A nanobody against a putative phage metallopeptidase domain-containing protein

Target sequence: MMKYENDIEITDIIKDIITKLNLDHVKIENIFCVRSHGSKSRRTVARIHGLSRIMQKAMSIKAVYVIEIISENFDKLSHEDKIKTIIHEIMHIPHNFGGGFRGHSNFVTRKNVEKAYETYTSL

Starting nanobody (VHH) sequence: QVQLQESGGGLVQAGGSLRLSCTTSGFISKNGKISWFRQAPGEEREFVGAIIRAIDMTDYADSVEGRFTISRDNAKNTFYLQMNSLKTEDTAVYYCARIEPVTGWEVWRKRKYVWGQGTQVTVSS

Predicted starting complex, target first:
């Protein structure tokens, strides 16, 4: 059975990345981090979730994003790879912050994640 | 105090090209973000693209990706929006805007864009 818990430490890292990389389109008050436990995935270390537009309408709330940390796989990563993983998930958030995702296009690439990581760690 | 001034707008036929300029008069931090927005009459401003200096990358709205390119001139404190393959729906007032990084996320959420005056782009069929 999947279990979920909030992760304050990674949430603070998410905020630090957003502010240092000046990603002003990401509404920090509307992004959250949740750890999952009991995942059967062997390859996935993190996921990003966006509140769908139909749910936003039905509940009369604004877009929200949740970064899920898949504990069994994420916790095995080096510190560097943990940070790169978090950066990668943040980079999926489009400038309209509408609950959808920027695909793995020419923006969300390994090369660009590595550039972002190098800048973040040099600041 | 930072000020922004757009130029290069005008009338162009569909399929044509224009290059807009955004010149800044003040200090720009290495982590400053320069964005382009546009606004048609009766509409809200919409994001067009940005150069995210902190990570040396450009990002674009889906509606303009592949047609518009943002660049900068390091010597002149000037940023450009090259607009190719223009369509009538690109007609709008174009604004450049900047936002500076701050320390601490609580100060972060109070930040506001500094806006230029805008330059009109009209694309005729």
């Amino acid at each position: 059975m999947m279990k979920y818990e909030n992760d304050i430490e990674i949430t603070d890292i998410i905020k630090d990345i957003i502010t240092k990389l000046n990603l002003d389109h990401v509404k920090i008050e509307n992004i959250f981090c949740v750890r999952s436990h009991g995942s059967k995935s062997r390859r996935t270390v993190a996921r990003i979730h966006g509140l769908s537009r139909i749910m936003q309408k039905a509940m009369s709330i604004k877009a929200v994003y949740v970064i899920e940390i898949i504990s069994e796989n994420f916790d095995k990563l080096s510190h560097e790879d943990k940070i790169k993983t978090i950066i990668h998930e943040i980079m999926h958030i489009p400038h309209n912050f509408g609950g959808g995702f920027r695909g793995h296009s020419n923006f969300v690439t390994r090369k660009n994640v590595e550039k972002a990581y190098e800048t973040y760690t040099s600041l | 105090q930072v000020q922004l001034q757009e130029s290069g707008g005008g009338l162009v036929q569909a399929g044509g090209s224009l290059r807009l300029s955004c010149t800044t008069s003040g200090f720009i931090s290495k982590n400053g973000k320069i964005s382009w927005f546009r606004q048609a009459p009766g509409e809200e401003r919409e994001f067009v693209g940005a150069i995210i200096r902190a990570i040396d990358m450009t990002d674009y709205a889906d509606s303009v990706e592949g047609r518009f390119t943002i660049s900068r001139d390091n010597a002149k404190n000037t940023f450009y929006l090259q607009m190719n393959s223009l369509k009538t729906e690109d007609t709008a007032v174009y604004y450049c805007a900047r936002i500076e990084p701050v320390t601490g996320w609580e100060v972060w959420r109070k930040r506001k864009y500094v806006w230029g005056q805008g330059t009109q782009v009209t694309v005729s069929s």

The site on the target, a putative phage metallopeptidase domain-containing protein, combined helical residues such as Leu21, Asn112, Ala116 and Thr119 with loops bearing Asn22, Asp24, His95, Arg102 and Phe107. Initially, the binder's CDR2 covered the helical patch and target Phe107, CDR1 met target Asn22, Asp24 and His95, and CDR3 lay along the target between Lys15 and Ile28. Numbering is sequential along each chain and follows no antibody scheme.

All structures were computed, not measured, so every binding effect is a prediction. At each step, a script made substitutions in the incumbent, the best binder so far.

Step 1. Introducing p.Ala54Arg, p.Trp105Gly, p.Trp108Tyr and p.Arg111Gly gave a large decline in predicted binding. The binder's tryptophans had covered target Lys15, Ile18, Thr19, Asp24 and Ile28, while its Ala54 had rested on target Leu21. The variant could not be placed reliably, so the loss could not be traced to one substitution. The starting design remained the incumbent.

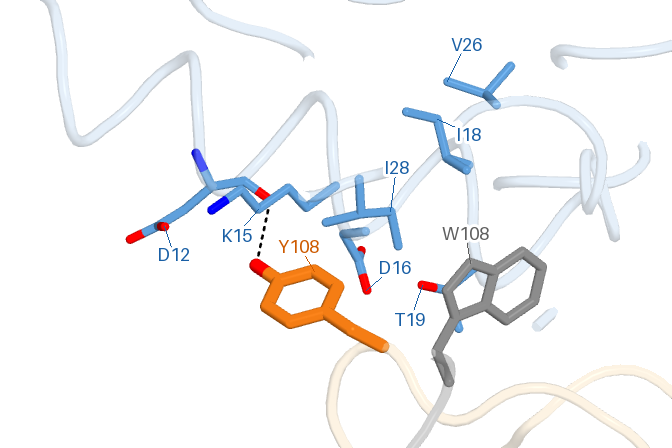
The p.Trp108Tyr substitution near target Ile18, Thr19 and Ile28, with the old side chain gray, the new one orange and target residues blue. The close-ups each come from a single predicted structure, whose polar contacts are dashed; some don't hold up in repeat predictions, and the text doesn't count them.

Step 2. Under p.Lys33Glu, p.Ile99Trp, p.Glu100Asp and p.Arg111Asn, predicted binding was impaired, and the set was dropped. In CDR1, Glu33 formed hydrogen bonds to target Asp24, His25 and His95 but lacked the lysine's salt bridge to Asp24. In CDR3, Trp99 still lay against that aspartate, while Asp100 and Asn111 made no lasting contact. The binder shifted and lost backbone hydrogen bonds to target Asn22 and Thr119, which may have outweighed the gains.

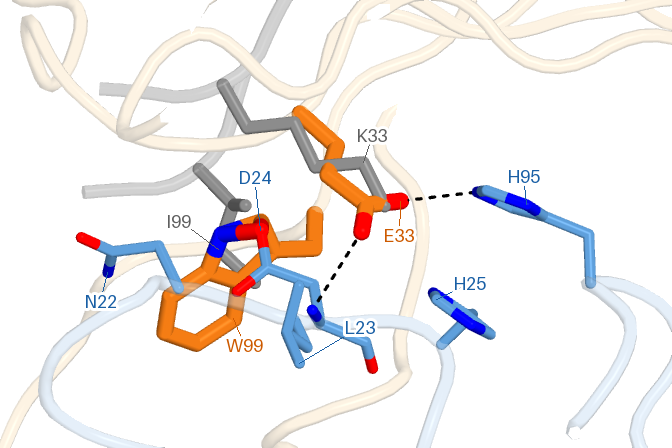
The p.Lys33Glu and p.Ile99Trp substitutions beside target Asp24, His25 and His95.

Step 3. The combination of p.Lys33Asn, p.Ala54Asn, p.Asp59Ile and p.Trp108Leu was predicted to be strongly affinity-reducing and was discarded. It removed the salt bridges from binder Lys33 to target Asp24 and from binder Asp59 to target Arg102. With no dependable model of the complex, the cause remained unresolved.

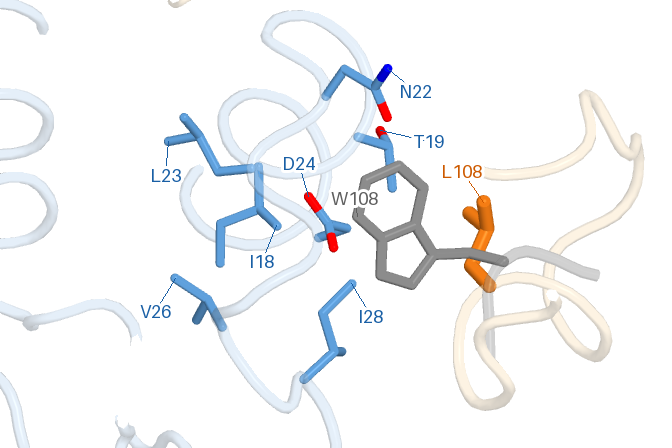
The p.Trp108Leu substitution, laid onto the incumbent's pose near target Ile18, Thr19 and Ile28.

Step 4. Against the target, the p.Trp108Tyr variant was predicted to perform about on par with the incumbent, which stayed. The smaller CDR3 ring still touched target Ile18, Thr19 and Ile28 but no longer Asp24, suggesting that this last contact contributed little.

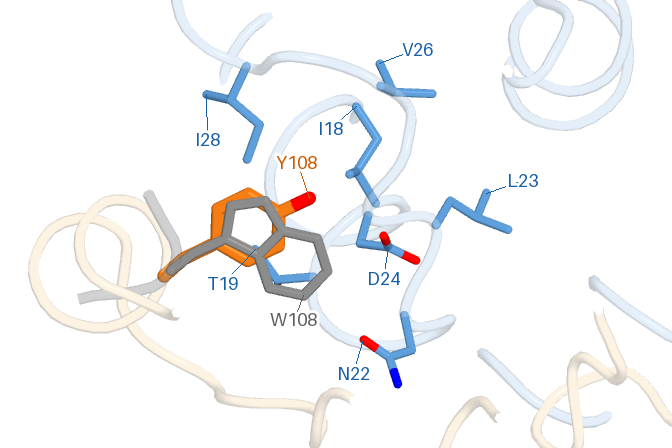
The p.Trp108Tyr substitution among target Ile18, Thr19, Asp24 and Ile28.

Step 5. The p.Met57Lys variant was predicted to engage the target far less strongly than the incumbent and was rejected. Met57 of CDR2 had lain against target Phe107 and Asn112. No convincing arrangement emerged for lysine, perhaps because its charged tip would have to shed water in a place suited to a nonpolar chain.

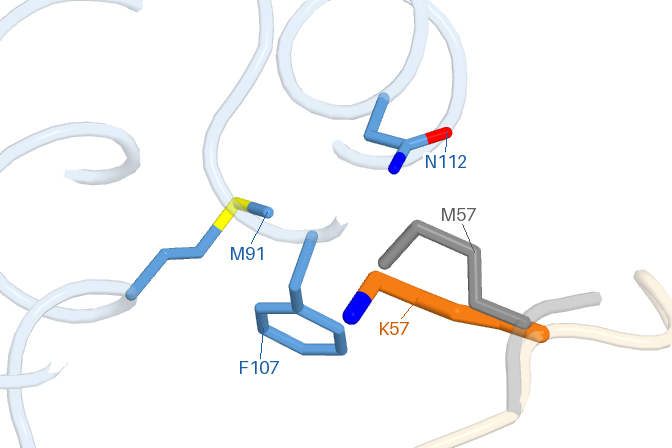
The p.Met57Lys substitution, laid onto the incumbent's pose near target Met91, Phe107 and Asn112.

Step 6. Introducing p.Lys33Asn raised predicted binding, and this variant became the incumbent. Binder Lys33 had formed a salt bridge with target Asp24 and a hydrogen bond to target His95. Asn33 instead hydrogen-bonded to target Asp24 and the backbone of target Asn22. Binder Ala50 and Ile55 gained packing against target His95 and Thr119, respectively, although CDR3 lost hydrogen bonds. The short amide may have let CDR2 settle more closely.

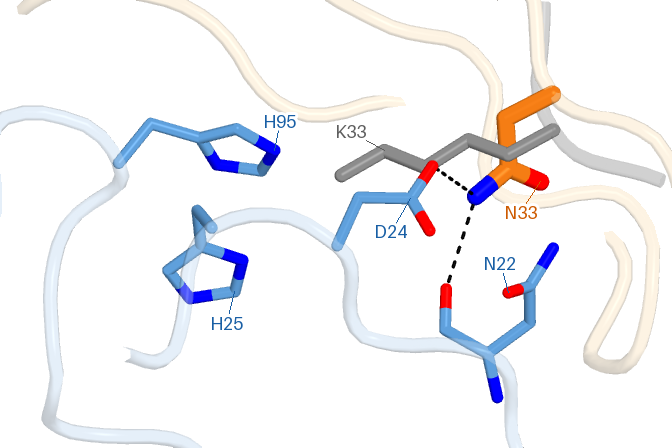
The p.Lys33Asn substitution beside target Asn22, Asp24 and His95.

Step 7. Introducing p.Gly32Leu, p.Thr58Ser, p.Asp59Gly and p.Ile99Leu brought a steep decline in predicted binding, and none was kept. Binder Gly32 and Thr58 had only grazed the target, and Ile99 had touched target Asp24. Asp59 of CDR2 had engaged target His95, Arg102 and Phe107, making its loss a plausible cause, but it was not isolated and the variant's placement was uncertain.

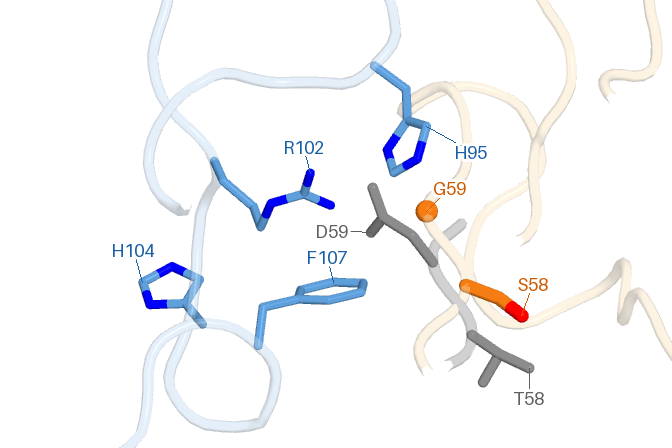
The p.Asp59Gly and p.Thr58Ser substitutions near target His95, Arg102 and Phe107.

Step 8. Under p.Trp105Gly, predicted binding was roughly preserved, and the incumbent stood. This CDR3 position lost its packing against target Ile28 and Glu29, and binder Trp108 also lost part of its contact surface. That edge of the interface appeared to contribute little.

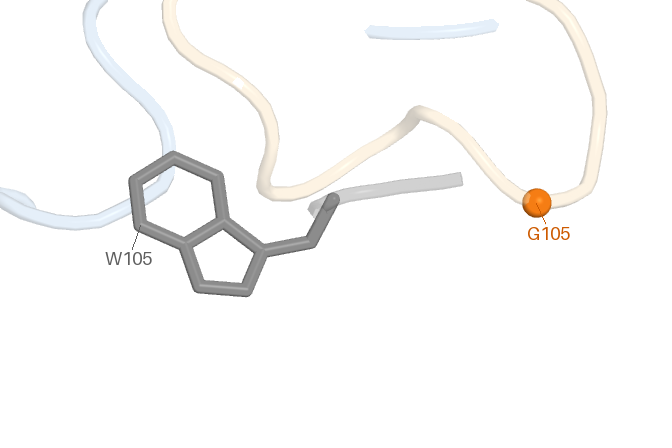
The p.Trp105Gly substitution, with the old binder laid onto the new pose and no target residue close enough to draw.

Step 9. The p.Ile55Tyr substitution was computed to be strongly affinity-reducing and was set aside. Ile55 of CDR2 had nestled among target Leu21, Ala116 and Thr119. The variant had no reliable pose, possibly because a long phenolic ring could not fit that helical patch.

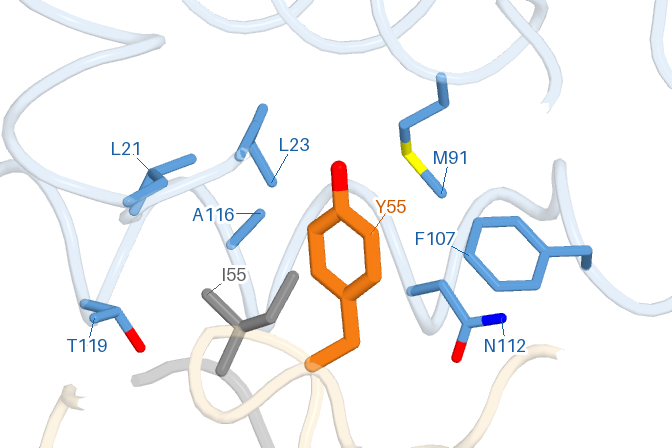
The p.Ile55Tyr substitution among target Leu21, Ala116 and Thr119.

Step 10. The p.Gly32Gln variant performed about on par with the incumbent in predicted binding and was not adopted. Like glycine, glutamine at this CDR1 position only brushed target Asn22, consistent with room for a side chain but little to gain from this one.

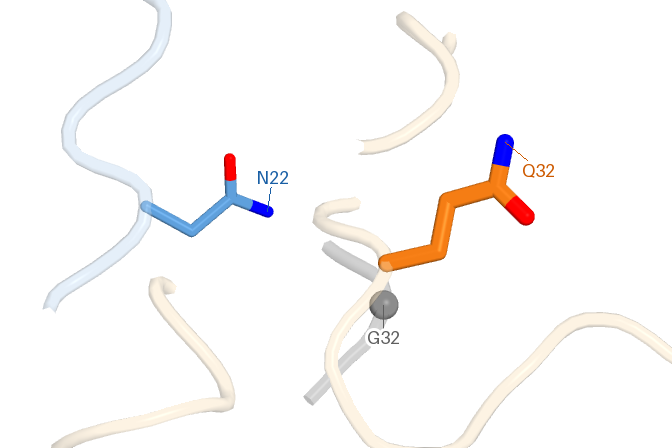
The p.Gly32Gln substitution near target Asn22.

Step 11. The p.Ile55Ser variant was expected to engage the target far less strongly than the incumbent and was discarded. No trustworthy complex emerged. Small, polar serine presumably could not replace the hydrophobic contact with target Leu21 and Ala116. Together with step 9, this suggested that both size and nonpolar character mattered.

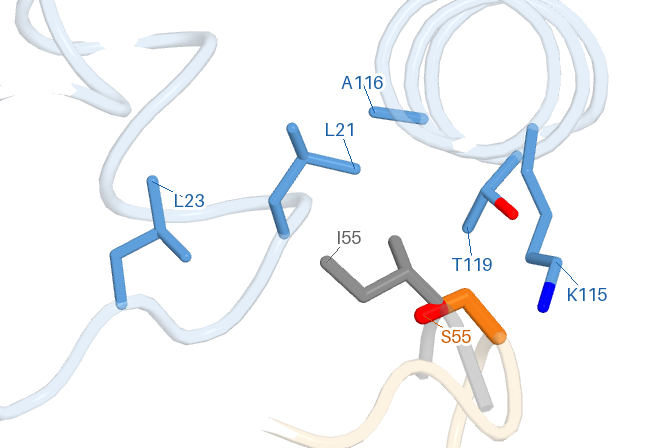
The p.Ile55Ser substitution beside target Leu21, Ala116 and Thr119.

Step 12. Introducing p.Trp108Tyr, now alongside binder Asn33, left predicted binding essentially intact, and the incumbent stayed. The tryptophan had touched target Ile18, Thr19, Asn22, Leu23, Asp24 and Ile28. Unlike in step 4, tyrosine held no persistent contact, so even this broad footprint seemed dispensable.

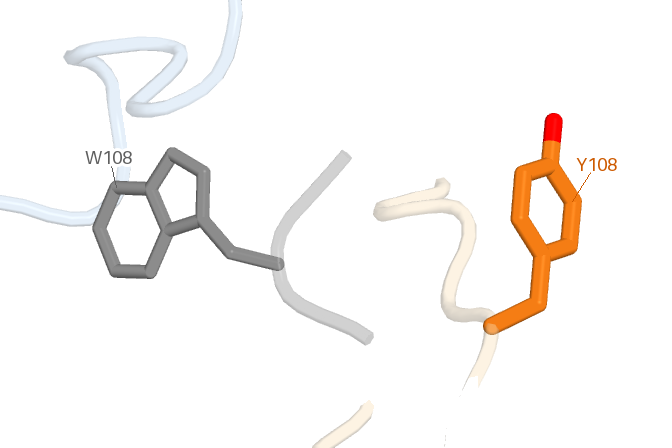
The p.Trp108Tyr substitution, with the old binder laid onto the new pose and no target residue near enough to show.

Step 13. Introducing p.Asn33Trp produced a large decline in predicted binding, so asparagine was retained. The variant could not be positioned with confidence. The bulky indole probably crowded the target loop and could not reproduce the amide's hydrogen bonds to target Asn22 and Asp24.

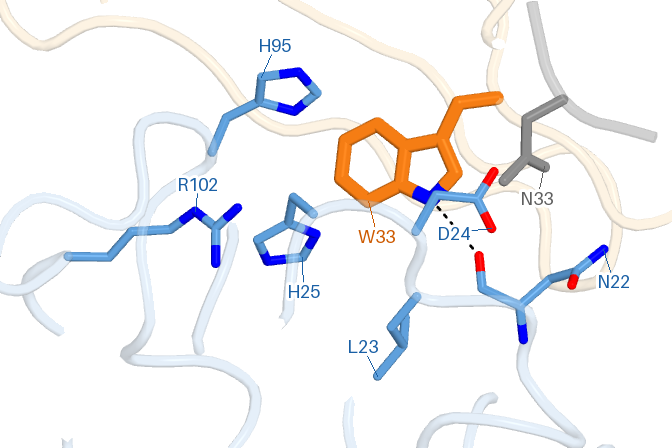
The p.Asn33Trp substitution near target Asn22, Asp24 and His95.

Step 14. Under p.Ile55Phe, p.Met57His, p.Trp105Ser and p.Tyr113Phe, predicted binding was severely impaired, and the set was rejected. No credible pose was found. In CDR3, Trp105 had seemed dispensable and Tyr113 had lacked stable contact. Suspicion therefore fell, without proof, on the rings replacing binder Ile55 and Met57, the latter having fitted against target Met91, Phe107, Asn112 and Lys115.

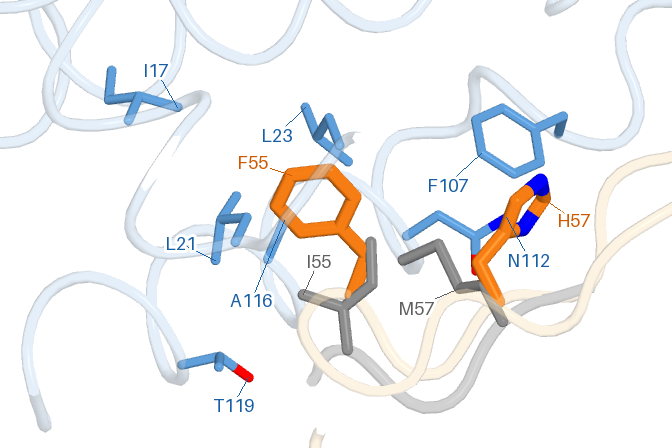
The p.Ile55Phe and p.Met57His substitutions, laid onto the incumbent's pose near target Leu21, Phe107 and Ala116.

Step 15. The combination of p.Asn31Thr, p.Ile52Tyr, p.Ala54Lys and p.Trp108Tyr was predicted to be affinity-enhancing and became the incumbent. In CDR2, Ile52 had touched target Leu23, His95 and Phe107. Tyr52 lay against target His25 and Phe107 and hydrogen-bonded to target His95 and Arg102, while binder Asp59 released that same His95. Binder Lys54 kept alanine's contact with target Leu21 and reached target Thr119 and Leu123. Binder Thr31 preserved a backbone hydrogen bond to target Asn22, and binder Tyr108 made no lasting contact. The CDR2 changes offered a plausible explanation, though neither was introduced alone.

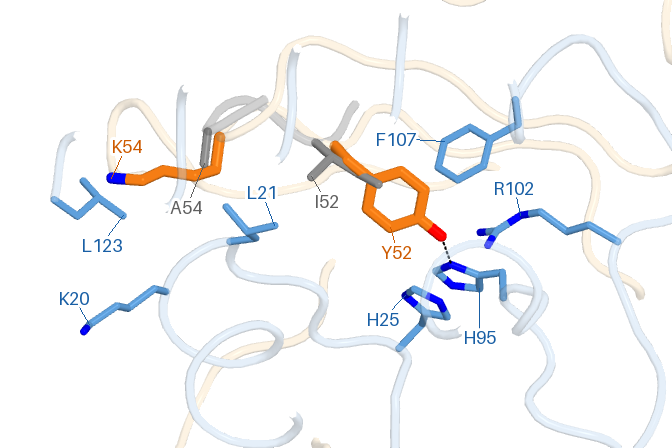
The p.Ile52Tyr and p.Ala54Lys substitutions among target Leu21, His25, His95, Arg102, Phe107 and Leu123.

Step 16. Against the target, the p.Tyr52Asn variant was predicted to perform worse than the incumbent, so tyrosine stayed. Binder Asn52 hydrogen-bonded to the backbone of target Leu21 and Asn22 in place of the tyrosine's contacts, and binder Asp56 lost a salt bridge with target Lys115. A ring with a polar tip apparently suited this aromatic and polar surface better than a short amide.

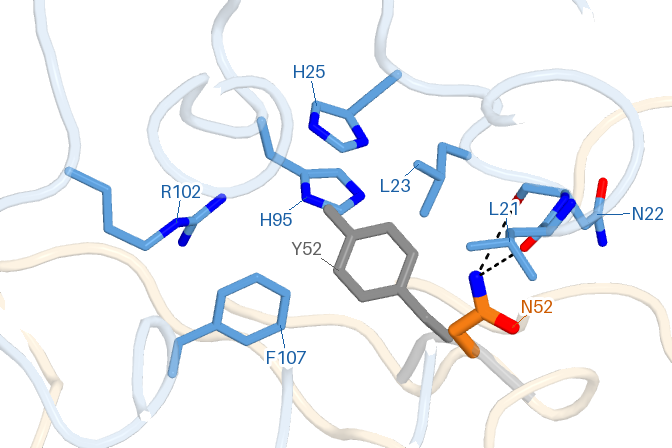
The p.Tyr52Asn substitution near target Leu21, Asn22, His95, Arg102 and Phe107.

Step 17. The variant carrying p.Tyr52Asn, p.Met57Ile, p.Ile99Ser and p.Arg111Gly was predicted to engage the target less strongly than the incumbent and was not kept. The binder shifted, with its Asn52 again bonding to target backbone. Binder Ile57 retained target Phe107, Asn112 and Lys115 but not Ala116, while the shortened CDR3 side chains largely gave up target Asp24 and Lys27. Since p.Tyr52Asn was unfavorable alone, the others' effects remained unclear.

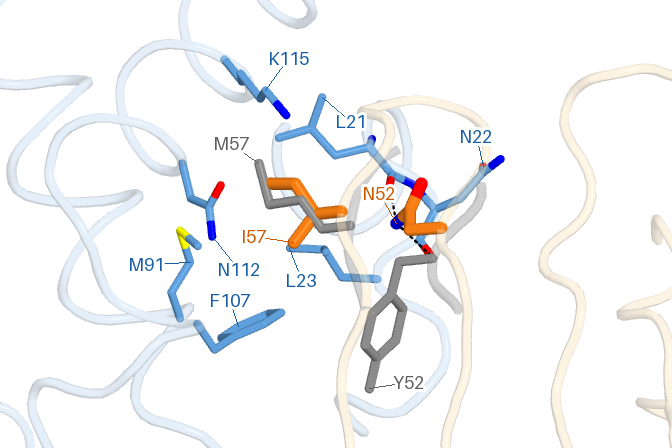
The p.Met57Ile and p.Tyr52Asn substitutions near target Leu21, Asn22, Phe107 and Asn112.

The best design came from step 15 and carried p.Asn31Thr, p.Lys33Asn, p.Ile52Tyr, p.Ala54Lys and p.Trp108Tyr. Its predicted binding was far better than the starting design's, and its interface was modeled with moderate confidence.

Final sequence: QVQLQESGGGLVQAGGSLRLSCTTSGFISKTGNISWFRQAPGEEREFVGAIYRKIDMTDYADSVEGRFTISRDNAKNTFYLQMNSLKTEDTAVYYCARIEPVTGWEVYRKRKYVWGQGTQVTVSS

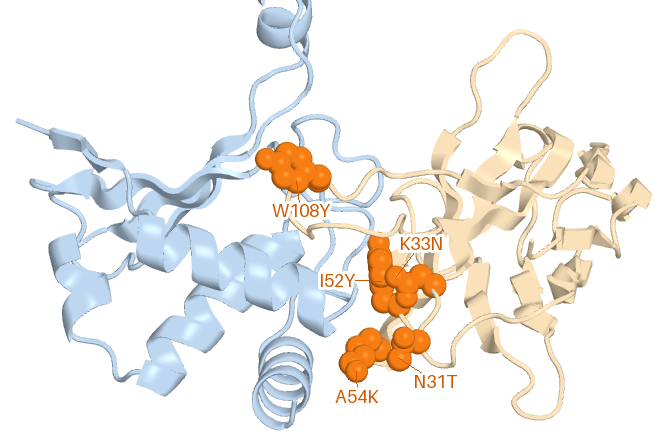
The whole final complex, with the target pale blue, the binder pale orange and side chains that differ from the start as orange spheres.

For this target, the predictions favored an interface carried by CDR2 and binder position 33. They preferred Ile55 against target Leu21, Ala116 and Thr119, flexible, nonpolar Met57 against target Phe107 and Asn112, and a compact amide at binder position 33 for target Asn22 and Asp24. At binder position 52, they favored an aromatic ring able to hydrogen-bond to target His95 and Arg102. The long side chain of binder Lys54, and the salt bridges from binder Asp56 and Asp59 to target Lys115 and Arg102, looked useful but were never tested alone. The CDR3 tryptophans were individually replaceable. The clearest binder changes to avoid were tyrosine or serine at 55, lysine at 57, tryptophan at 33 and, less severely, asparagine in place of Tyr52.